# Mutating a minibinder against a DUF4176 protein

The binder covered a surface of strands and loops, bordered by helices, on a DUF4176 domain-containing protein from Bacillota. This surface mixes hydrophobic side chains, charged groups and exposed backbone.

Target sequence: MDYLPIGSVVLLKGGTKKVMIYGRIQRAGRNGKIYDYLGAMYPEGYAGEKYQILFNHGEIEKVIFKGYSDDEEERYLEKIKNYQDEINKLKE

Starting binder, 87 residues: GVAFSDLSPEDRKVILAAVREAVAEVSGEDPDDVELTIDIEYDPTDPDILYLEVRFRVGGRRQRAFIMYNRKYLKYRILASYVRQVV

In silico complex, binder last:
């Protein structure tokens, strides 16, 4: 799976509110599941904890804008790949 | 805010189901066993979207749950109340 970079704006399946990705591989609460993405509502941006949304790549209906990516992003994705087995155990 | 009594019966039914799920998810408690307050706000730009903040107590500790409700599709999502980066 190829993670979208932060700054990407997406529309989720069944939703009408656009979401901007600003975090990835995030855990809900202390013992919750891991999600691929953490988003803020578009166009508001981060407006406090009551408006942040966790979702997985498969819930994305449309990628409206793909965020900035360079060699730093690619190095980060390589680091994530090294932890992929641990991440996958916590996503289910 | 938005008064709960000003919402349609259909909206109220879905919102109550969402609140029950959120309280159970956050605390593991039966929603009928807790005293709760629900604050409702419209989305600034989309009139079909409502945000709910549910406040309640478990063992004397204050708890909060957050819900996004889309009344056009009668669907809700329980939003994250606490997140942390794993990697």
């Amino acid at each position: 799976m190829d993670y979208l970079p932060i700054g990407s704006v997406v529309l989720l399946k069944g939703g009408t509110k656009k979401v901007m990705i600003y975090g990835r591989i995030q855990r809900a609460g202390r013992n919750g599941k891991i999600y691929d993405y953490l988003g803020a509502m578009y166009p508001e941006g981060y407006a406090g904890e009551k408006y942040q949304i966790l979702f997985n790549h498969g819930e994305i209906e449309k990628v409206i804008f793909k965020g900035y990516s360079d060699d730093e992003e690619e190095r980060y994705l390589e680091k994530i790949k090294n932890y992929q087995d641990e991440i996958n155990k916590l996503k289910e | 805010g938005v008064a709960f009594s000003d919402l349609s019966p259909e909206d109220r039914k879905v919102i109550l189901a969402a609140v029950r799920e959120a309280v159970a998810e956050v605390s593991g408690e039966d929603p009928d066993d807790v005293e709760l307050t629900i604050d409702i706000e419209y989305d600034p730009t989309d009139p079909d979207i409502l945000y709910l903040e549910v406040r309640f107590r478990v063992g004397g500790r204050r708890q909060r749950a957050f819900i996004m409700y889309n009344r056009k599709y009668l669907k809700y999502r329980i939003l994250a109340s606490y997140v942390r980066q794993v990697v």

All structures and binding outcomes here were computed, and none was measured. Each variant was made from the running best, initially the starting binder, and compared with it.

## Tyr51 to Leu and Val83 to Gln

The modelled interaction got weaker, and both mutations were dropped. Binder Tyr51 had rested against target Met41 and Tyr51, and binder Val83 against target Leu38 and Leu54. The variant could not be placed reliably on the target, so poorer hydrophobic packing is only a plausible explanation.

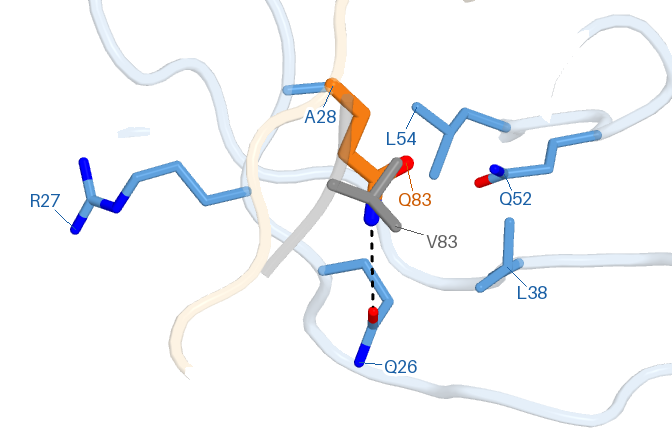
Val83 to Gln, with the old side chain gray, the new one orange, and target Gln26, Leu38, Gln52 and Leu54 blue. Each close-up shows one of several predicted models, with close polar atoms joined by dashes; the text follows the consensus of the predictions, so the two can differ.

## Ala80 to His and Tyr82 to Glu

This pair gave a large predicted gain and became the running best. In a binder loop, His80 kept alanine's contacts with target Gln52 and Leu54 and also reached Ala28 and Tyr35. Binder Glu82 preserved a backbone hydrogen bond to target Gly29. The histidine ring may have filled empty space, although neither mutation was tested alone.

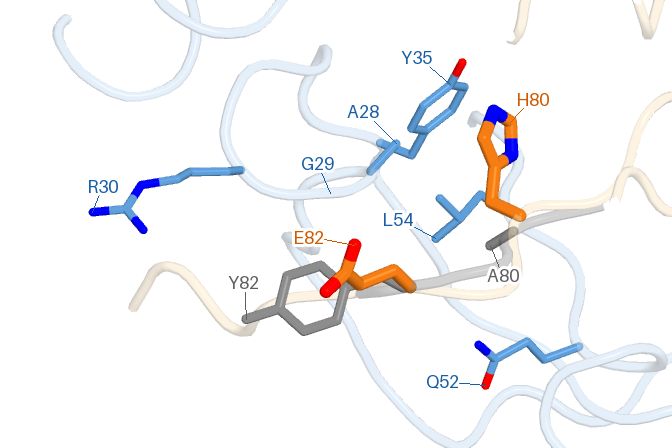
Ala80 to His and Tyr82 to Glu beside target Ala28, Gly29, Tyr35 and Leu54.

## Ser81 to Asp and Val87 to Leu

Predicted affinity was higher, and both mutations were carried forward. At the binder's tip, Leu87 still touched target Ile25 but now lay against helix residues Tyr76, Ile80 and Tyr83, a hydrophobic patch suited to its longer side chain. Binder Asp81 kept serine's contacts while bringing a like charge near target Glu49, making leucine the likelier contributor.

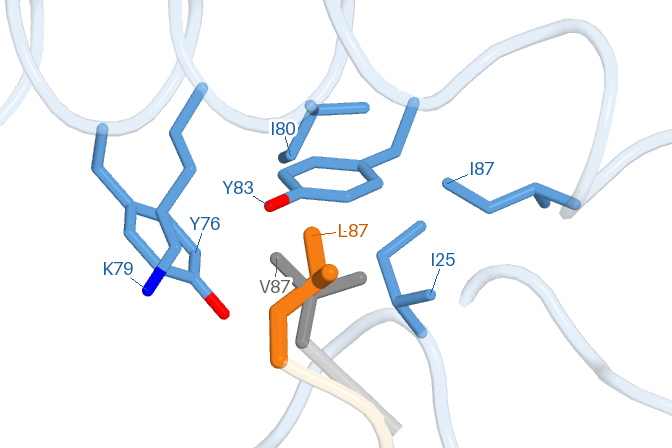
Val87 to Leu among target Ile25, Tyr76, Ile80 and Tyr83.

## Glu25 to Gln and Asp43 to Gly

A large predicted loss ruled this variant out. Binder Asp43, in a loop, had formed a salt bridge with target Lys17, which glycine could not replace. The binder also lost a hydrogen bond to target Thr16 and a salt bridge to Lys50. Binder position 25 only grazed target Arg30 in either form, so the loop mutation probably mattered more.

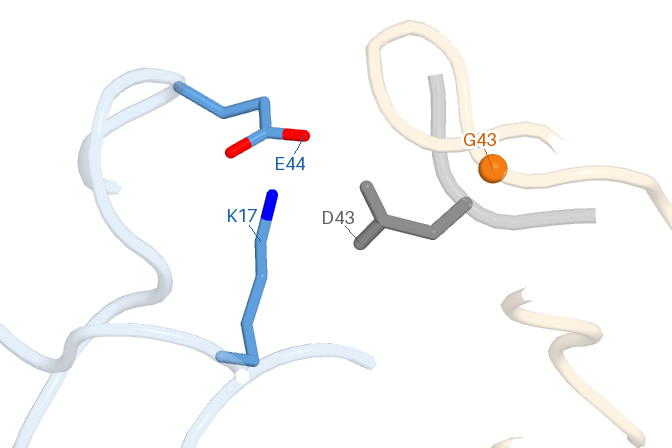
Asp43 to Gly near target Lys17 and Glu44.

## Ile49 to Val and His80 to Ser

Predicted affinity was about unchanged, so the running best stood. The shorter binder Val49 largely withdrew from target Lys17. Binder Ser80 lost the packing against target Ala28 but, like histidine, hydrogen-bonded to Arg30 and Gln52, suggesting that a small polar residue could serve here.

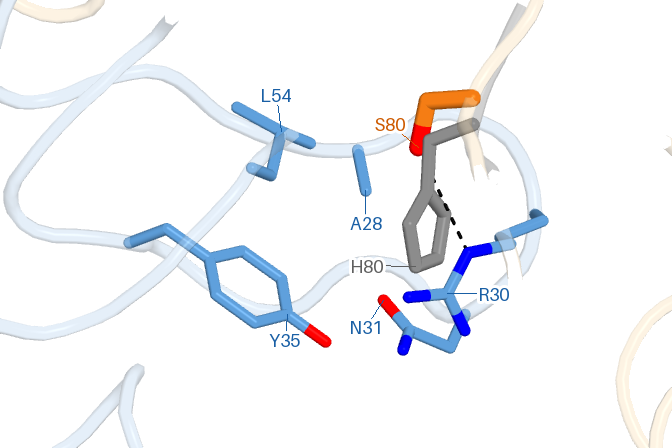
His80 to Ser beside target Ala28, Arg30 and Leu54.

## Ile78 to Phe and Gln85 to Pro

The modelled interaction got stronger, making this the running best. On a binder strand, Phe78 settled against target Arg30, which isoleucine had hardly reached; aromatic rings pair well with arginine's flat, charged end. Binder Glu25 also gained a salt bridge to that arginine. Binder Pro85 made little contact, though it may have stiffened the backbone. Their contributions were not separated.

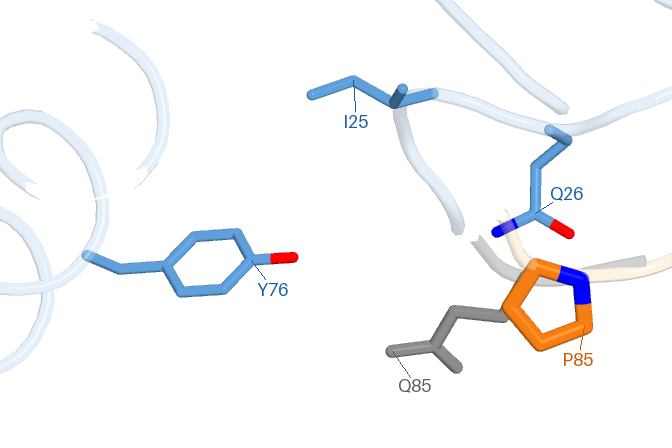
Gln85 to Pro near target Ile25, Gln26 and Tyr76.

## Glu25 to Asp and His80 to Ala

Predicted affinity was much lower, and the variant was discarded. On the binder's helix, Asp25 kept the salt bridge to target Arg30. Binder Ala80 held its backbone bond to target Gln52 but lost Ala28. Serine had lost that contact too, so alanine may have suffered from offering neither bulk nor a polar group.

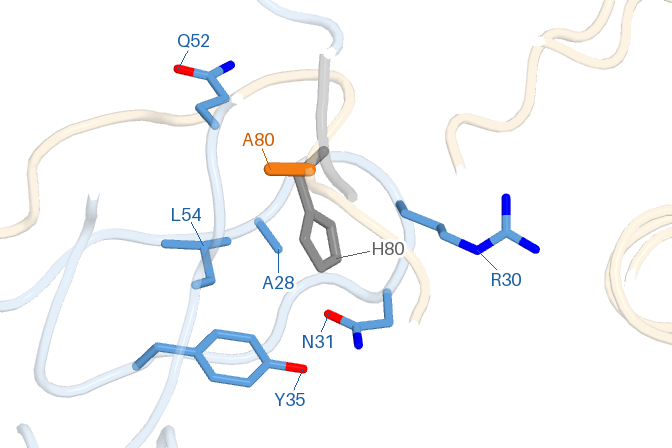
His80 to Ala beside target Ala28, Gln52 and Leu54.

## Arg77 to His and Leu87 to Val

The result was a predicted loss, and neither mutation was kept. Binder Arg77 had reached from its strand to form a salt bridge with target Glu59 and a hydrogen bond with the Leu54 backbone. The shorter, mostly neutral histidine traded these for target Leu12 and Lys13. Binder Val87 lost leucine's hydrophobic contacts, so either mutation could have been responsible.

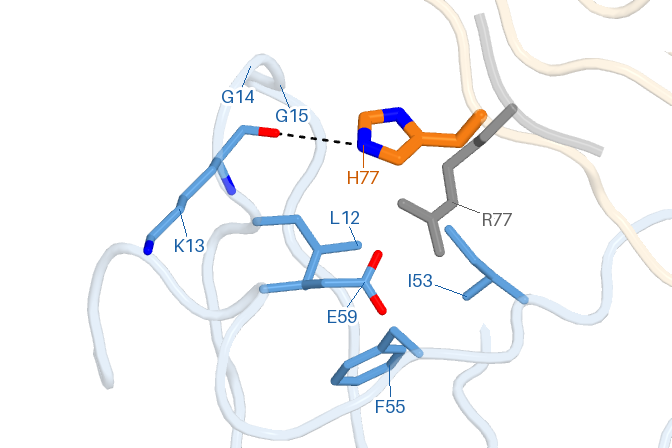
Arg77 to His among target Leu12, Lys13, Ile53 and Glu59.

## Arg20 to Lys and Arg84 to Glu

The modelled interaction stayed about the same, as the running best was retained. Binder position 20 had no lasting contact with the target. Binder Glu84 kept the backbone bond to target Arg27 and added a salt bridge to it, perhaps too exposed to water to add much.

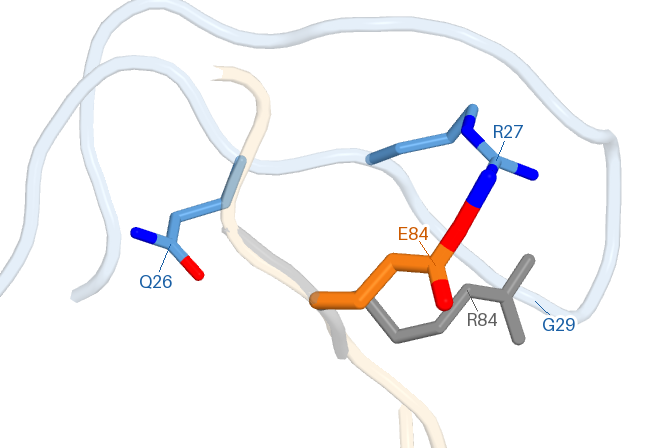
Arg84 to Glu beside target Gln26, Arg27 and Gly29.

## Asp39 to Glu and Tyr69 to Phe

There was no clear predicted change, and the pair was not adopted. Both positions lay in binder strands without steady target contacts before or after, which fits the neutral result.

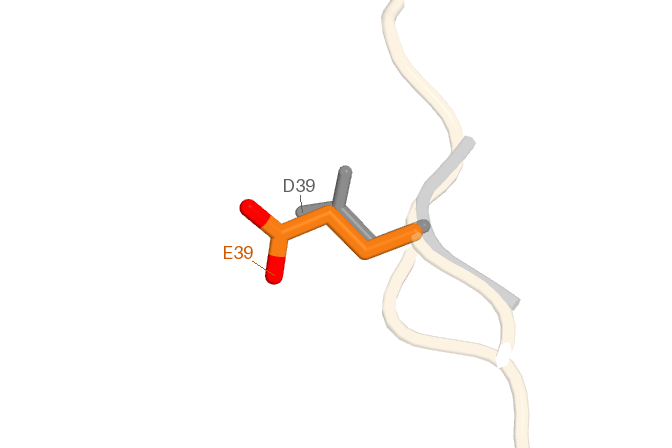
Asp39 to Glu, with no target residue close enough to show.

## Arg77 to His and His80 to Ala

The modelled interaction got much weaker, leaving the running best in place. Binder His77 lost the links to target Glu59 and Leu54, while binder Ala80 lost target Ala28. Further away, binder Thr45 lost its hydrogen bond to target Lys17. These losses probably compounded.

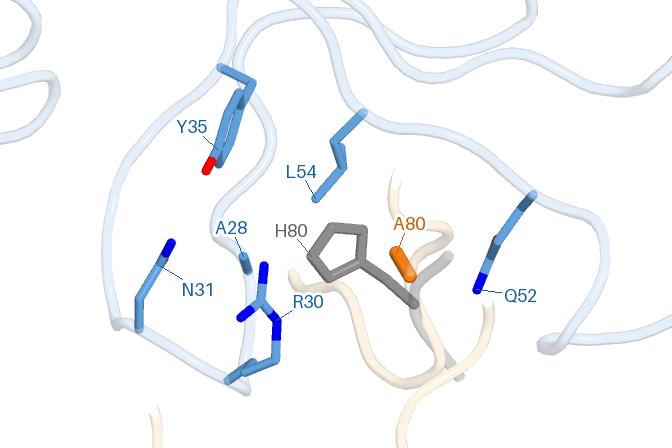
His80 to Ala near target Ala28, Tyr35 and Leu54.

## Phe66 to Tyr and Arg84 to Glu

Predicted affinity held roughly level, and neither mutation was retained. Binder Tyr66 lay against target Lys50 as phenylalanine had, its hydroxyl finding no new target partner. Binder Glu84 again kept the backbone bond to target Arg27, this time without a salt bridge.

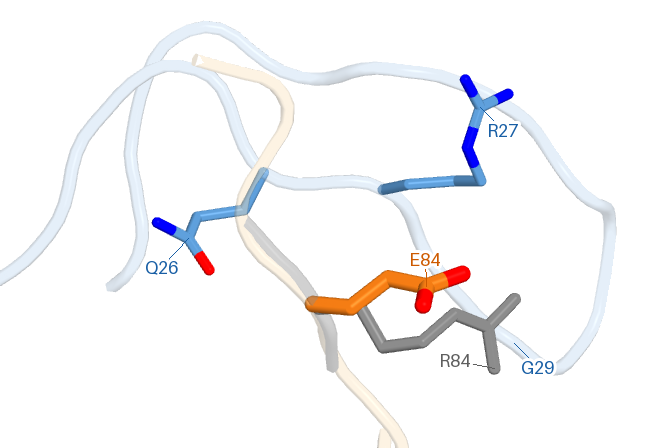
Arg84 to Glu near target Gln26, Arg27 and Gly29.

## His80 to Ala and Arg84 to Glu

This combination brought a predicted loss and was set aside. Binder Ala80 again fell short of target Ala28, while binder Glu84 formed a salt bridge with target Arg27. Because Glu84 had appeared in neutral variants, alanine was the likelier cause.

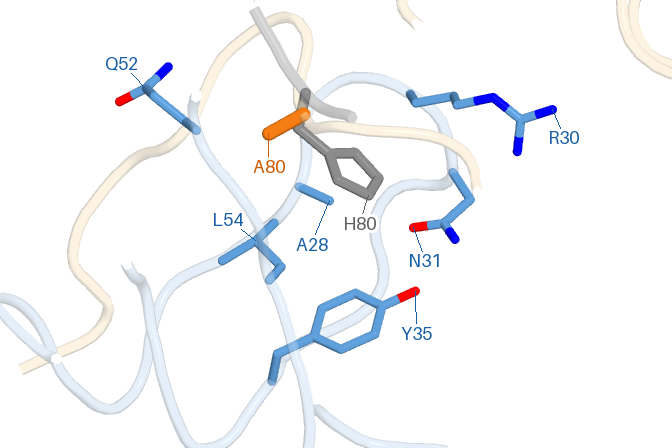
His80 to Ala among target Ala28, Arg30 and Gln52.

## Glu25 to Asp and Arg77 to His

Predicted affinity was lower, so the running best remained. Binder Asp25 still paired with target Arg30, whereas binder His77 kept only its packing against target Ile53. The loss of arginine's polar links again offered the simplest explanation.

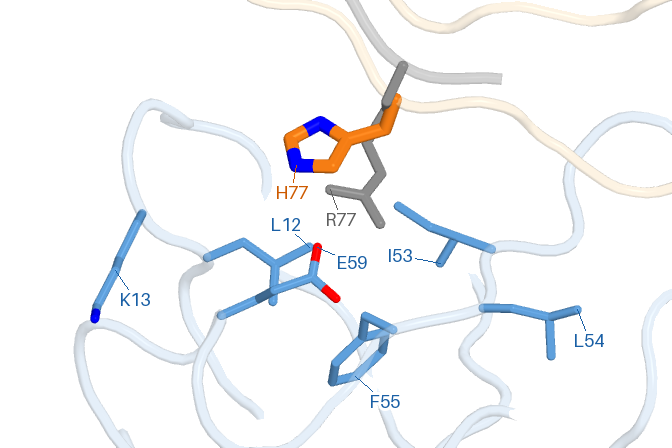
Arg77 to His beside target Ile53, Leu54 and Glu59.

## Arg84 to Glu and Leu87 to Val

The modelled interaction weakened, and the pair was dropped. Binder Val87 touched target Ile25 but no longer reached Ile80 or Tyr83. With binder Glu84 tolerated elsewhere, this suggested that the terminal side chain needed leucine's length.

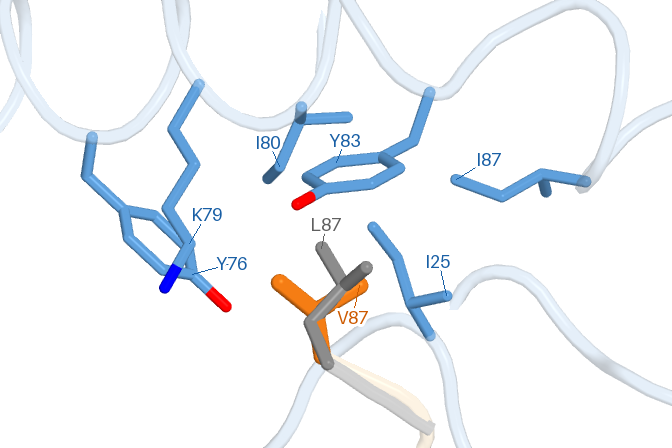
Leu87 to Val near target Ile25, Ile80 and Tyr83.

## Phe78 to Leu and Val83 to Ile

A predicted loss kept this variant from advancing. Binder Ile83 touched the same target residues as valine, but binder Leu78 lost contact with target Arg30. That arginine's salt bridge also shifted from binder Glu25 to Asp81. The aromatic ring may have helped hold it in position.

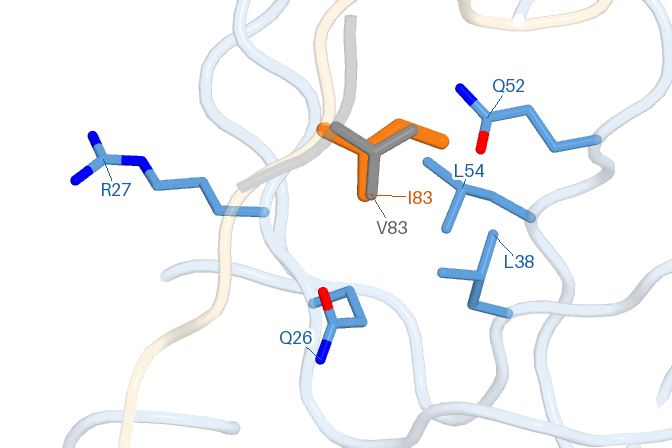
Val83 to Ile among target Gln26, Leu38, Gln52 and Leu54.

## Tyr73 to Gln and Asp81 to Glu

Predicted affinity fell, and both mutations were rejected. Binder Tyr73 had covered the target loop at Gly14, Gly15 and Thr16, where glycines leave backbone open to a flat ring; glutamine only brushed Gly14. Binder Glu81 gained a backbone hydrogen bond to target Gln52 but placed its charge near Glu49. Lost packing, repulsion or both could explain the result.

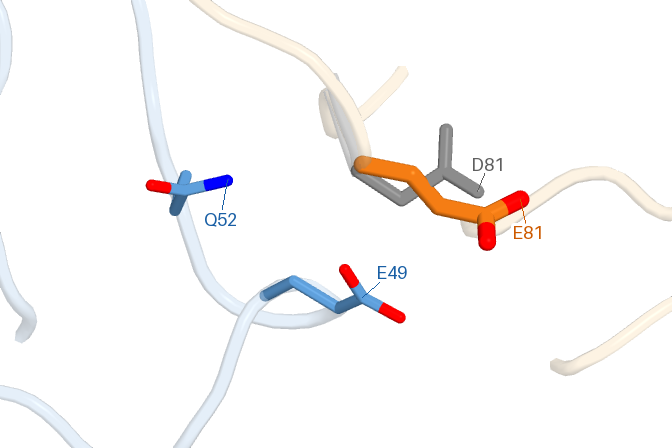
Asp81 to Glu beside target Glu49 and Gln52.

## What the target wants from a binder

The best design carried Ile78 to Phe, Ala80 to His, Ser81 to Asp, Tyr82 to Glu, Gln85 to Pro and Val87 to Leu. It showed a large predicted gain over the start and a confidently modelled interface.

Final sequence: GVAFSDLSPEDRKVILAAVREAVAEVSGEDPDDVELTIDIEYDPTDPDILYLEVRFRVGGRRQRAFIMYNRKYLKYRFLHDEVRPVL

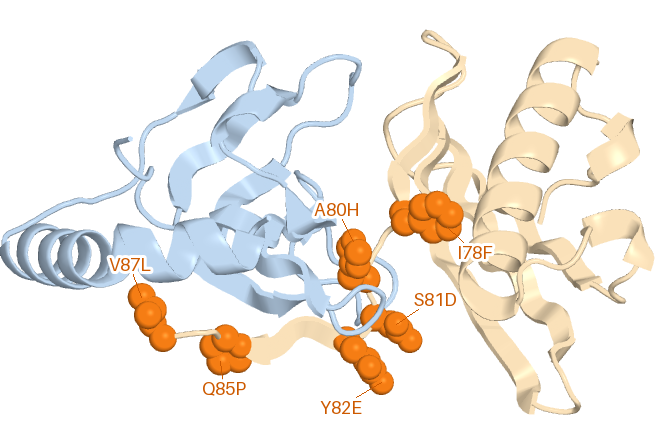
The final complex, with the target pale blue, the binder pale orange and the mutated side chains as orange spheres.

The predictions favored a binder whose C-terminal segment paired its backbone with target Gln52, Gly29, Arg27 and Ile25, through positions 80, 82, 84 and 86. Around this framework, they favored a long cation at binder position 77 for target Glu59, an aromatic ring at 78 for target Arg30, histidine or possibly serine at 80, and leucine at 87 for the target's hydrophobic helix patch. Less direct evidence supported keeping binder Asp43 opposite target Lys17, tyrosines at binder positions 51 and 73, and a hydrophobic residue at 83.

Because mutations came in pairs, these assignments remain inferences. The predictions tolerated either charge at binder position 84, but argued against alanine at 80, histidine at 77, valine at 87 and glycine at 43.